# Design review: a minibinder for a DUF1364 domain-containing protein

The target is a DUF1364 domain-containing protein.

Target sequence: MIKSKKIRESARGEDCTLRVSANCQDGETVVFCHLNTWFRGVGLKSPDLFGVYACYECHLLLDKSQVEFQDQLRALTETQMKLYDKGLLVVK

Starting binder: SFQDLVREFFERMLEEVRGNGRVADMFAEFMRRVMRRGPDDPEEFFEAALEEMSELLEEMEERQGADEEDVQMFMMIAVQFLTRVLIKARKES

Structure prediction before any mutation:
């Protein structure tokens, strides 16, 4: 989807918002990761904006379900503020 | 004031969930707990919101009365609320 592609590409060059691994590194390995476990019971589509910027190491921890909810909430909110700055989220 | 801004967005978000009274109740309780801590600025508000949301989620997990879909909807609404408040407060400072 065009919207999802722009959101995924928005992670390029960004800092990791999860910041949960001792080896957390900003920059080149940072990708946009949807928080899919939040939405497995909600329906057919995950909200496009419900993800975090995660470096490789933090992404591995997220995939292993080793990231606490409070860290996911913080990172999600911070990532949405960055998406707003990029014009990918609109606040009315 | 900052607290007036928070209340304005709370009312807007509450309107969005009025079709689900259970989620509306969760959101109102969340807001009540956050505002009881008396946050005076966006950083205090964000810290309070993260802590109270985490505590509410733990309570809902320990009780058997919370529907998983309602909890997920509550989380989405609360995060949207936080994001909107923080963005607006930053723009107005």
């Amino acid at each position: 989807m065009i919207k999802s592609k722009k959101i995924r590409e928005s992670a390029r060059g960004e800092d990791c918002t999860l910041r949960v691994s001792a080896n957390c590194q900003d920059g080149e390995t940072v990708v946009f990761c949807h928080l899919n476990t939040w939405f497995r019971g909600v329906g057919l589509k995950s909200p496009d904006l419900f993800g975090v910027y995660a470096c490789y190491e933090c992404h591995l921890l997220l995939d292993k379900s080793q990231v606490e909810f409070q860290d996911q909430l913080r990172a999600l909110t911070e990532t949405q503020m960055k998406l707003y700055d990029k014009g990918l989220l609109v606040v009315k | 004031s900052f607290q007036d801004l928070v209340r304005e967005f709370f009312e807007r978000m509450l309107e969005e969930v009025r079709g689900n009274g259970r989620v509306a109740d969760m959101f109102a309780e969340f807001m009540r707990r956050v505002m009881r801590r008396g946050p005076d600025d966006p950083e205090e508000f964000f810290e309070a919101a993260l802590e109270e949301m985490s505590e509410l989620l733990e309570e809902m997990e320990e009780r058997q009365g919370a529907d998983e879909e309602d909890v997920q909807m509550f989380m989405m609404i609360a995060v949207q609320f936080l994001t909107r408040v923080l963005i607006k407060a930053r723009k107005e400072s």

All complexes here are modelled, and all binding outcomes are predicted rather than measured.

## The two ends of helix 4

For E68N with I87F, the predicted outcome is a large loss of affinity. In the starting binder, Glu68 grazes target Arg40, while Ile87 nestles against target Met81, Tyr84 and Val91. A phenyl ring may crowd that patch, but the design has no reliable pose and the mutations cannot be separated. The start remains the parent, meaning the best design so far.

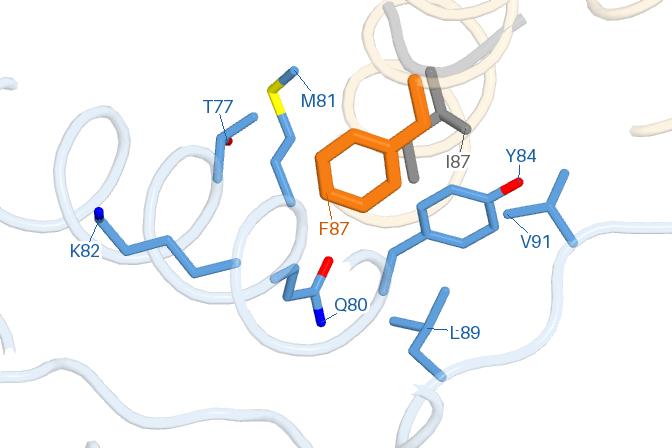
I87F overlaid on the parent's pose near target Met81, Tyr84 and Val91, with the old side chain gray, the new one orange and target residues blue. Dashes in these pictures mark polar contacts in a single prediction; the text goes by what most predictions agree on, which may be fewer bonds.

If the binder takes on K91E, its engagement with the target is expected to be enhanced. Lys91 leans on target Tyr84; glutamate keeps that contact and adds a hydrogen bond, plausibly because a carboxylate suits the tyrosine hydroxyl. Binder Arg12 also gains a hydrogen bond to the backbone of target Lys92. K91E is carried forward.

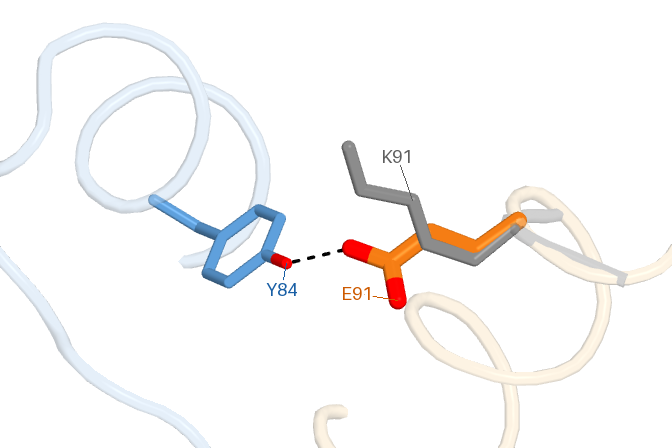
K91E beside target Tyr84.

Were the binder to take on E68Y and I87F, the result would be a steep fall in predicted binding. In this parent, Glu68 forms a salt bridge with target Arg40, which tyrosine cannot make. Again the binder cannot be placed reliably. The repeat casts suspicion on Phe87, though both designs containing it also replace Glu68.

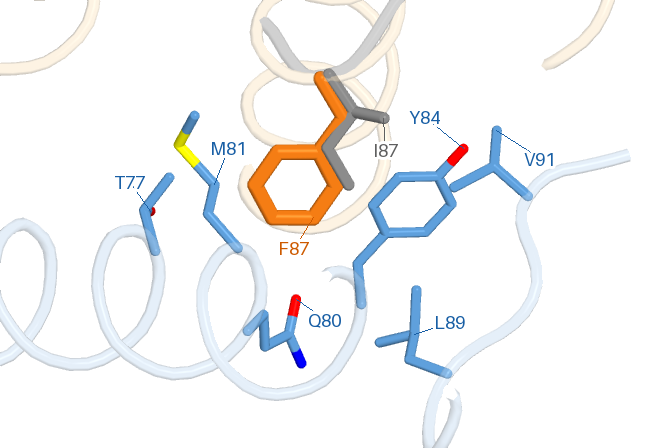
I87F overlaid on the parent's pose among target Met81, Tyr84, Leu89 and Val91.

## Along the target's helix

L50V and M75L on the binder move predicted binding up from the parent. On helix 3, Val50 keeps leucine's contacts with target Gln70 and Leu73 but drops Arg74. On helix 4, Met75 rests on target Trp38, whereas Leu75 has no consistent partner in this model. These contacts do not explain the gain. Both mutations are kept.

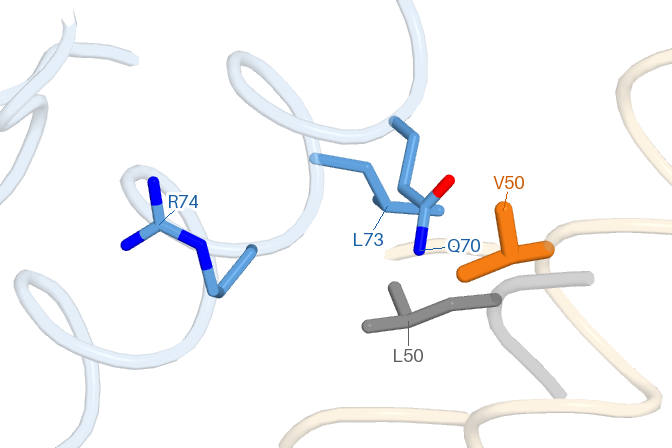
L50V beside target Gln70, Leu73 and Arg74.

The design with F46Y and R90W is predicted to bind far more weakly than the parent. Binder Phe46 lies against target Leu73, Arg74 and Thr77, and binder Arg90 touches target Met81 while forming a salt bridge with Asp85. Tryptophan forfeits that charge pair, and tyrosine may bury a hydroxyl. Either could matter, and no dependable pose emerges. Neither is kept.

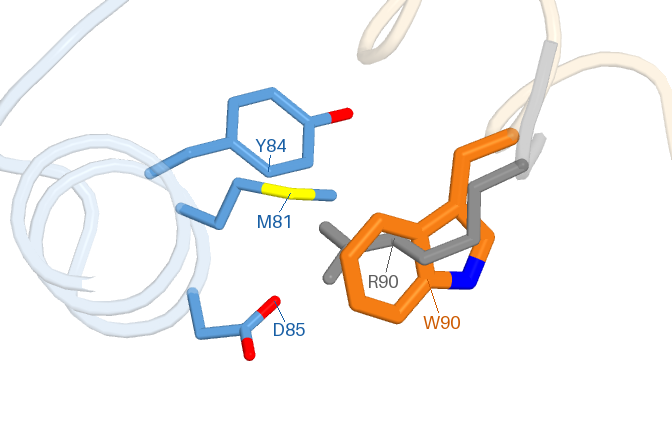
R90W near target Met81, Tyr84 and Asp85.

## The Arg40 loop and the periphery

For E68P, the prediction is essentially no change in affinity. Binder Glu68 only brushes target Arg40 in this parent, and proline makes no lasting contact. The parent stays. Glutamate seems dispensable here, which points further toward I87F as the source of the earlier losses.

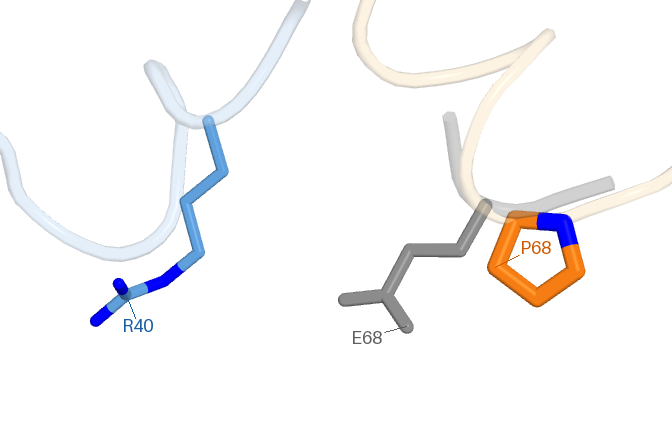
E68P near target Arg40.

If the binder takes on E58Q, its modelled engagement is preserved. Neither glutamate nor glutamine at this helix 3 position holds a contact with the target, so the charge appears to matter little. The parent is unchanged.

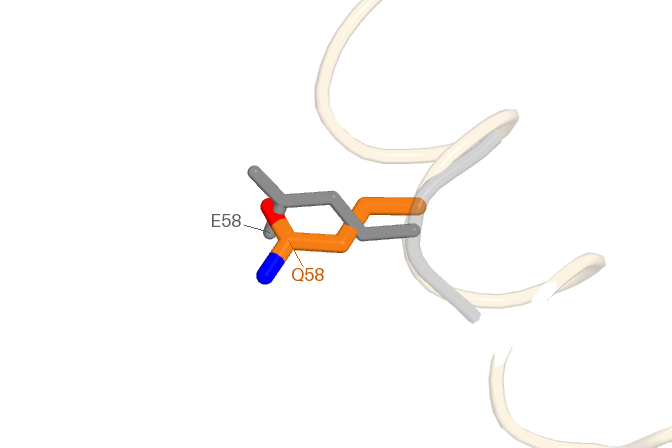
E58Q, with no target residue close enough to draw.

Were the binder to adopt Q72M and R84Q, predicted binding would stay about the same. Gln72 touches target Trp38 and Phe39 and hydrogen-bonds to the Arg40 backbone; methionine instead lies against target Phe39 and Leu44. Gln84 retains arginine's contact with target Val91. Binder Glu68 and Met76 pick up target Val42 and Pro47, respectively, while binder Met73 loses target Leu44. The trades may cancel, and neither mutation is kept.

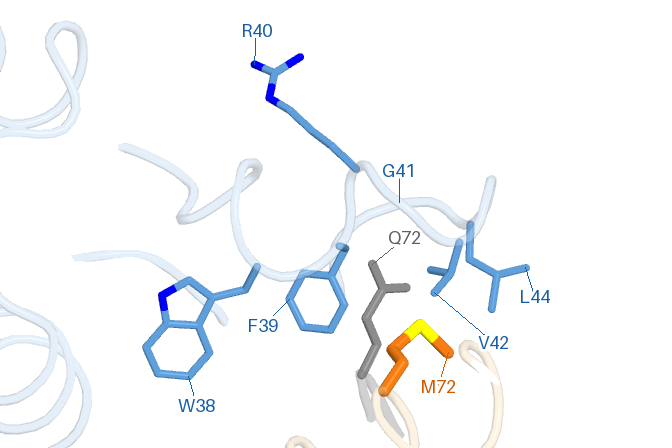
Q72M beside the target loop from Trp38 to Leu44.

## Around target Thr77, and outward to helix 1

F46P and K88L on the binder send predicted binding far below the parent's. Proline loses the contacts Phe46 makes with target Leu73, Arg74 and Thr77, and may distort helix 3. Leu88 only skims target Val91, where lysine rests more fully, and binder Met53 loses target Phe69. The missing ring is a likely cause, though it is not isolated. The pair is dropped.

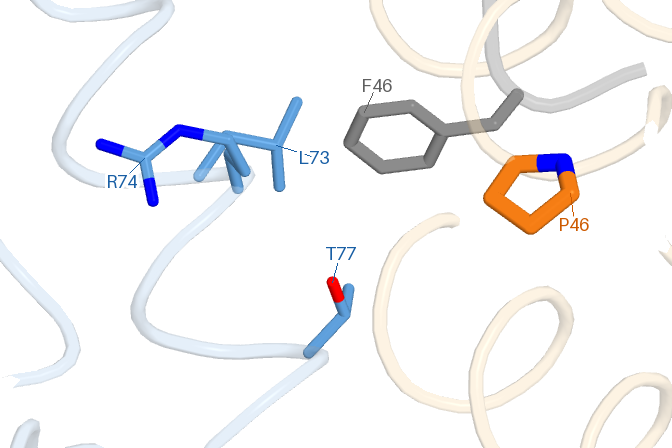
F46P opposite target Leu73, Arg74 and Thr77.

For the design carrying D4R and V79Q, computed binding is stronger than the parent's. Binder position 4 makes no regular target contact either way. Val79 touches target Phe50 and Leu76; the longer glutamine reaches target Phe39, Leu73 and Leu76 and hydrogen-bonds to Thr77 and Gln80. An amide can suit greasy surroundings when it finds polar partners, which probably explains the gain. Binder Leu75 also gains target Trp38, while binder Gln72 loses its backbone hydrogen bond. Both mutations carry forward.

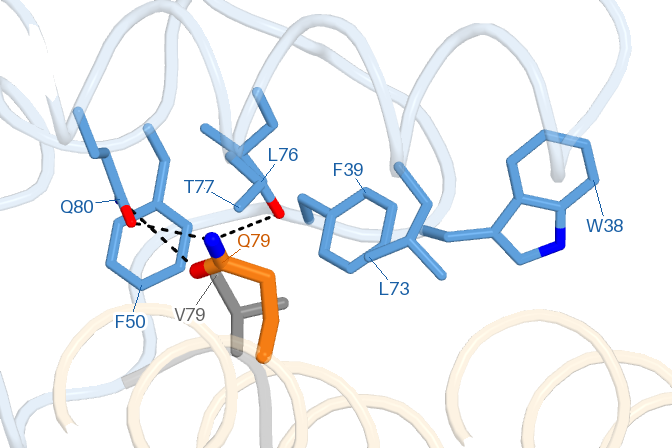
V79Q among target Phe39, Leu73, Leu76, Thr77 and Gln80.

For F46L with K88G, the predicted outcome is a loss of affinity. Leu46 keeps target Thr77 but loses Arg74, which binder Val50 picks up. Gly88 gives up target Val91, as does neighbouring binder Ile87. Reduced coverage and glycine's tendency to loosen helices could both contribute, and the parent stands.

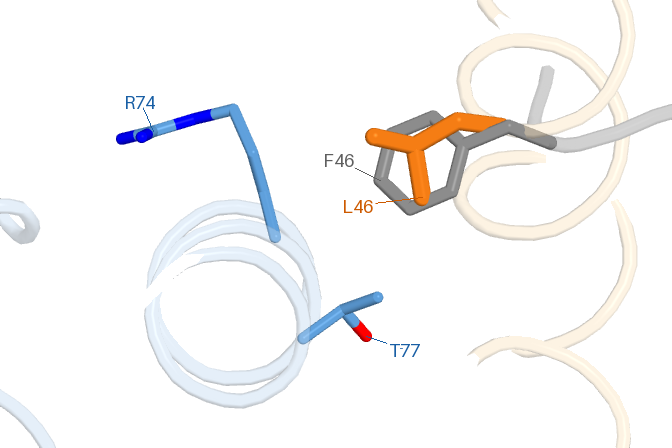
F46L beside target Arg74 and Thr77.

With E16I, the binder's predicted engagement is preserved. Glu16, on helix 1, makes only glancing contact with target Leu44, and isoleucine finds no stable partner, so the added hydrophobic surface apparently goes unused. The mutation is not retained.

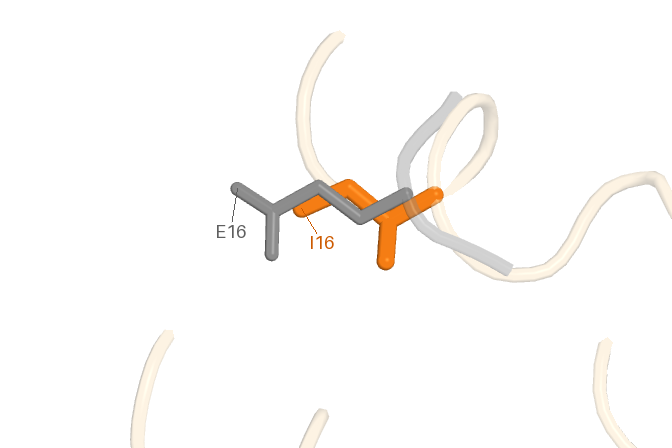
E16I, with no target residue within drawing range.

## The central faces of helices 3 and 4

Were the binder to take on M76W and Q80V, the result would be a large predicted loss of binding. Met76 sits against target Val42 and Phe50, whereas tryptophan meets Pro47 and Phe50. Binder Gln80 touches target Lys45 and Phe50, and valine loses both. Although binder Gln79 gains target Phe50, a rigid ring and a short branched side chain may fit these loops poorly. Both are discarded.

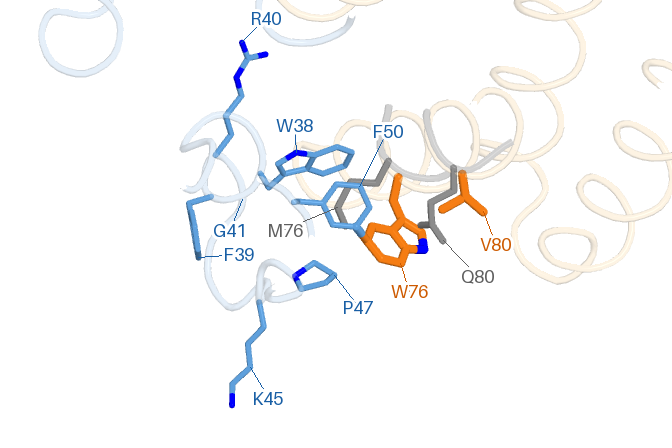
M76W and Q80V near target Phe39, Lys45, Pro47 and Phe50.

V50P and T83S put modelled binding far below the parent's. Binder Val50 contacts target Gln70 and Leu73, and binder Thr83 hydrogen-bonds to target Gln80. Serine retains a hydroxyl, while proline removes a backbone hydrogen-bond donor, so disruption of helix 3 is plausible. No trustworthy pose is available to check this, and the parent stays.

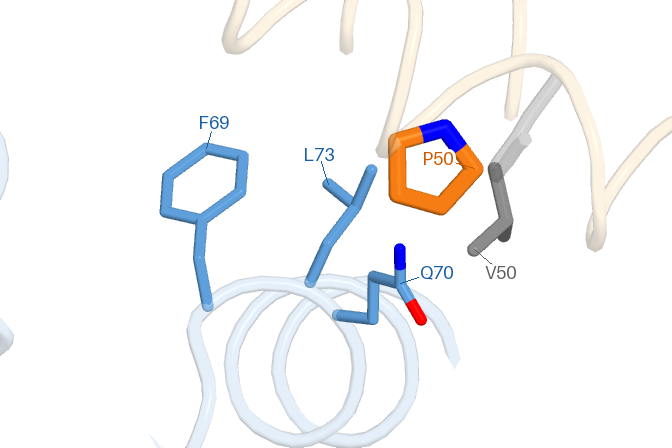
V50P near target Phe69, Gln70 and Leu73.

The L75N and L82R design has far weaker predicted binding than the parent. Binder Leu75 lies against target Trp38 and Phe69, and binder Leu82 lightly touches target Leu73 and Thr77. The new pose is uncertain, but burying an amide and a charge against this largely nonpolar surface would probably be costly. Neither mutation is kept.

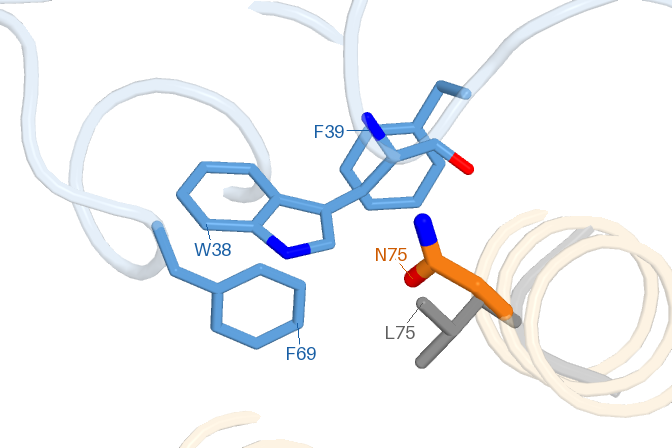
L75N overlaid on the parent's pose beside target Trp38, Phe39 and Phe69.

For M76H with R90I, the prediction is a large loss of affinity. Histidine puts a polar ring where binder Met76 meets target Val42 and Phe50. Isoleucine replaces binder Arg90 beside target Met81 and cannot form its salt bridge with Asp85. The design has no reliable pose and is dropped. Both positions appear in earlier losses, also in paired mutations.

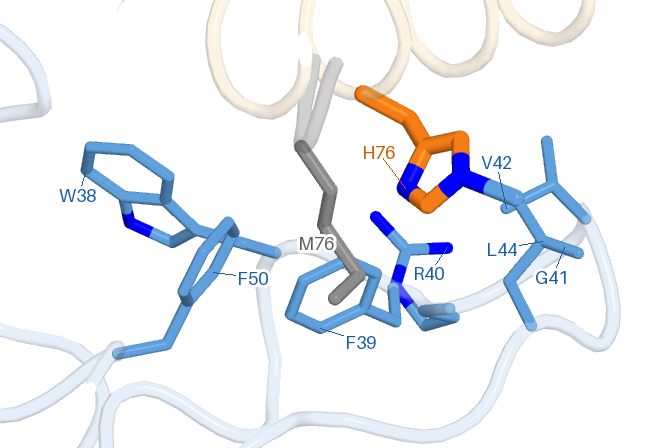
M76H near target Phe39, Val42, Leu44 and Phe50.

If the binder takes on E58Q and T83V, its engagement is predicted to be enhanced. Position 58 still has no steady partner. Val83 trades threonine's hydrogen bond to target Gln80 for packing against target Thr77 and Gln80, and the binder's own Gln80 now hydrogen-bonds to that glutamine. Binder Met76 and Leu82 also settle against target Leu44 and Thr77, respectively. Since E58Q alone is neutral on an earlier parent, the swap of hydroxyl for methyl probably drives the gain. Both mutations carry forward.

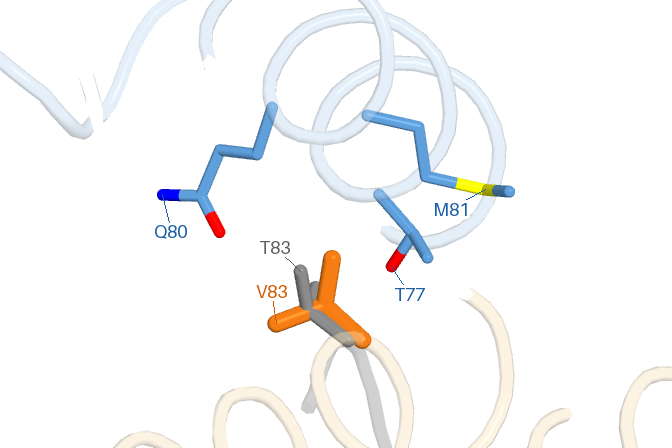
T83V beside target Thr77, Gln80 and Met81.

## The patches at target Tyr84 and Phe69

Were the binder to adopt E11R and I87V, predicted binding would fall sharply. Binder position 11 holds no target contact before or after. Val87 touches the same target Met81, Tyr84 and Val91 as isoleucine, but with one carbon fewer may fill the patch less well. Binder Arg12, Leu57 and Gln79 lose target Lys92, Trp38 and Phe39, respectively, while binder Met76 gains Phe39, suggesting a wider shift. The parent stays.

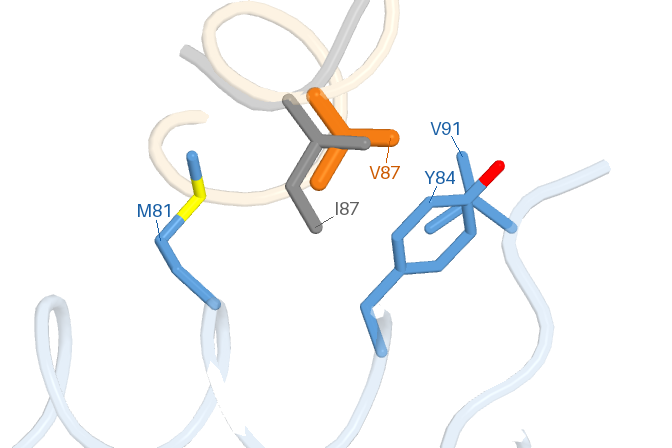
I87V against target Met81, Tyr84 and Val91.

Q3R and M53L bring predicted binding down from the parent. Binder position 3 has no consistent partner in either form. Met53 spans target Phe69 and Leu73, but leucine reaches only Phe69, and binder Leu82 loses target Thr77. Methionine's longer, flexible chain seems the better fit, and neither mutation is kept.

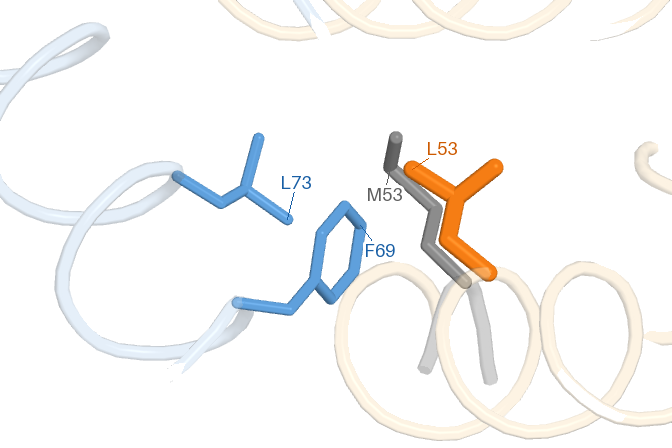
M53L beside target Phe69 and Leu73.

## The interface as a whole

The best design carries D4R, L50V, E58Q, M75L, V79Q, T83V and K91E. It is predicted to bind far better than the start, with a confidently modelled interface.

Final binder: SFQRLVREFFERMLEEVRGNGRVADMFAEFMRRVMRRGPDDPEEFFEAAVEEMSELLQEMEERQGADEEDVQMFLMIAQQFLVRVLIKAREES

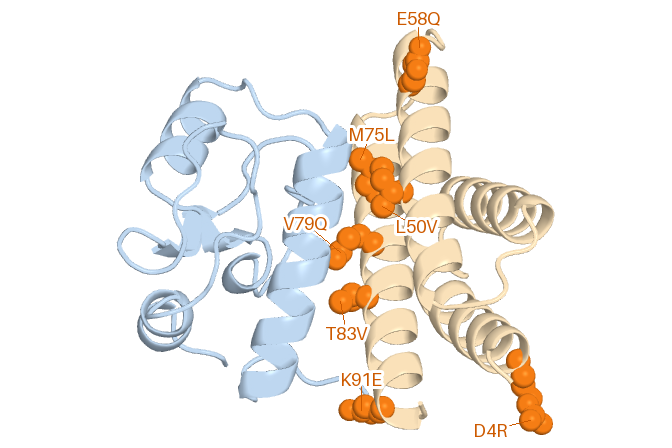
The final complex, with the target pale blue, the binder pale orange and side chains that differ from the start as orange spheres.

The predictions favor a closely fitted hydrophobic face on binder helices 3 and 4: aromatic Phe46, flexible Met53 and Met76, compact Val50 and Val83, and aliphatic Leu75 and Ile87. They favor polar side chains that have partners, with binder Gln79 meeting target Thr77 and Gln80, Arg90 meeting target Asp85, and Glu91 meeting target Tyr84. Binder positions 16, 58 and 68 each tolerate the mutation tried alone.

The models disfavor proline at binder positions 46 and 50, a larger or smaller residue at 87, rings at 76, loss of arginine at 90, and polar replacements at 75 and 82. These cautions all come from paired mutations, so each position's share remains an inference.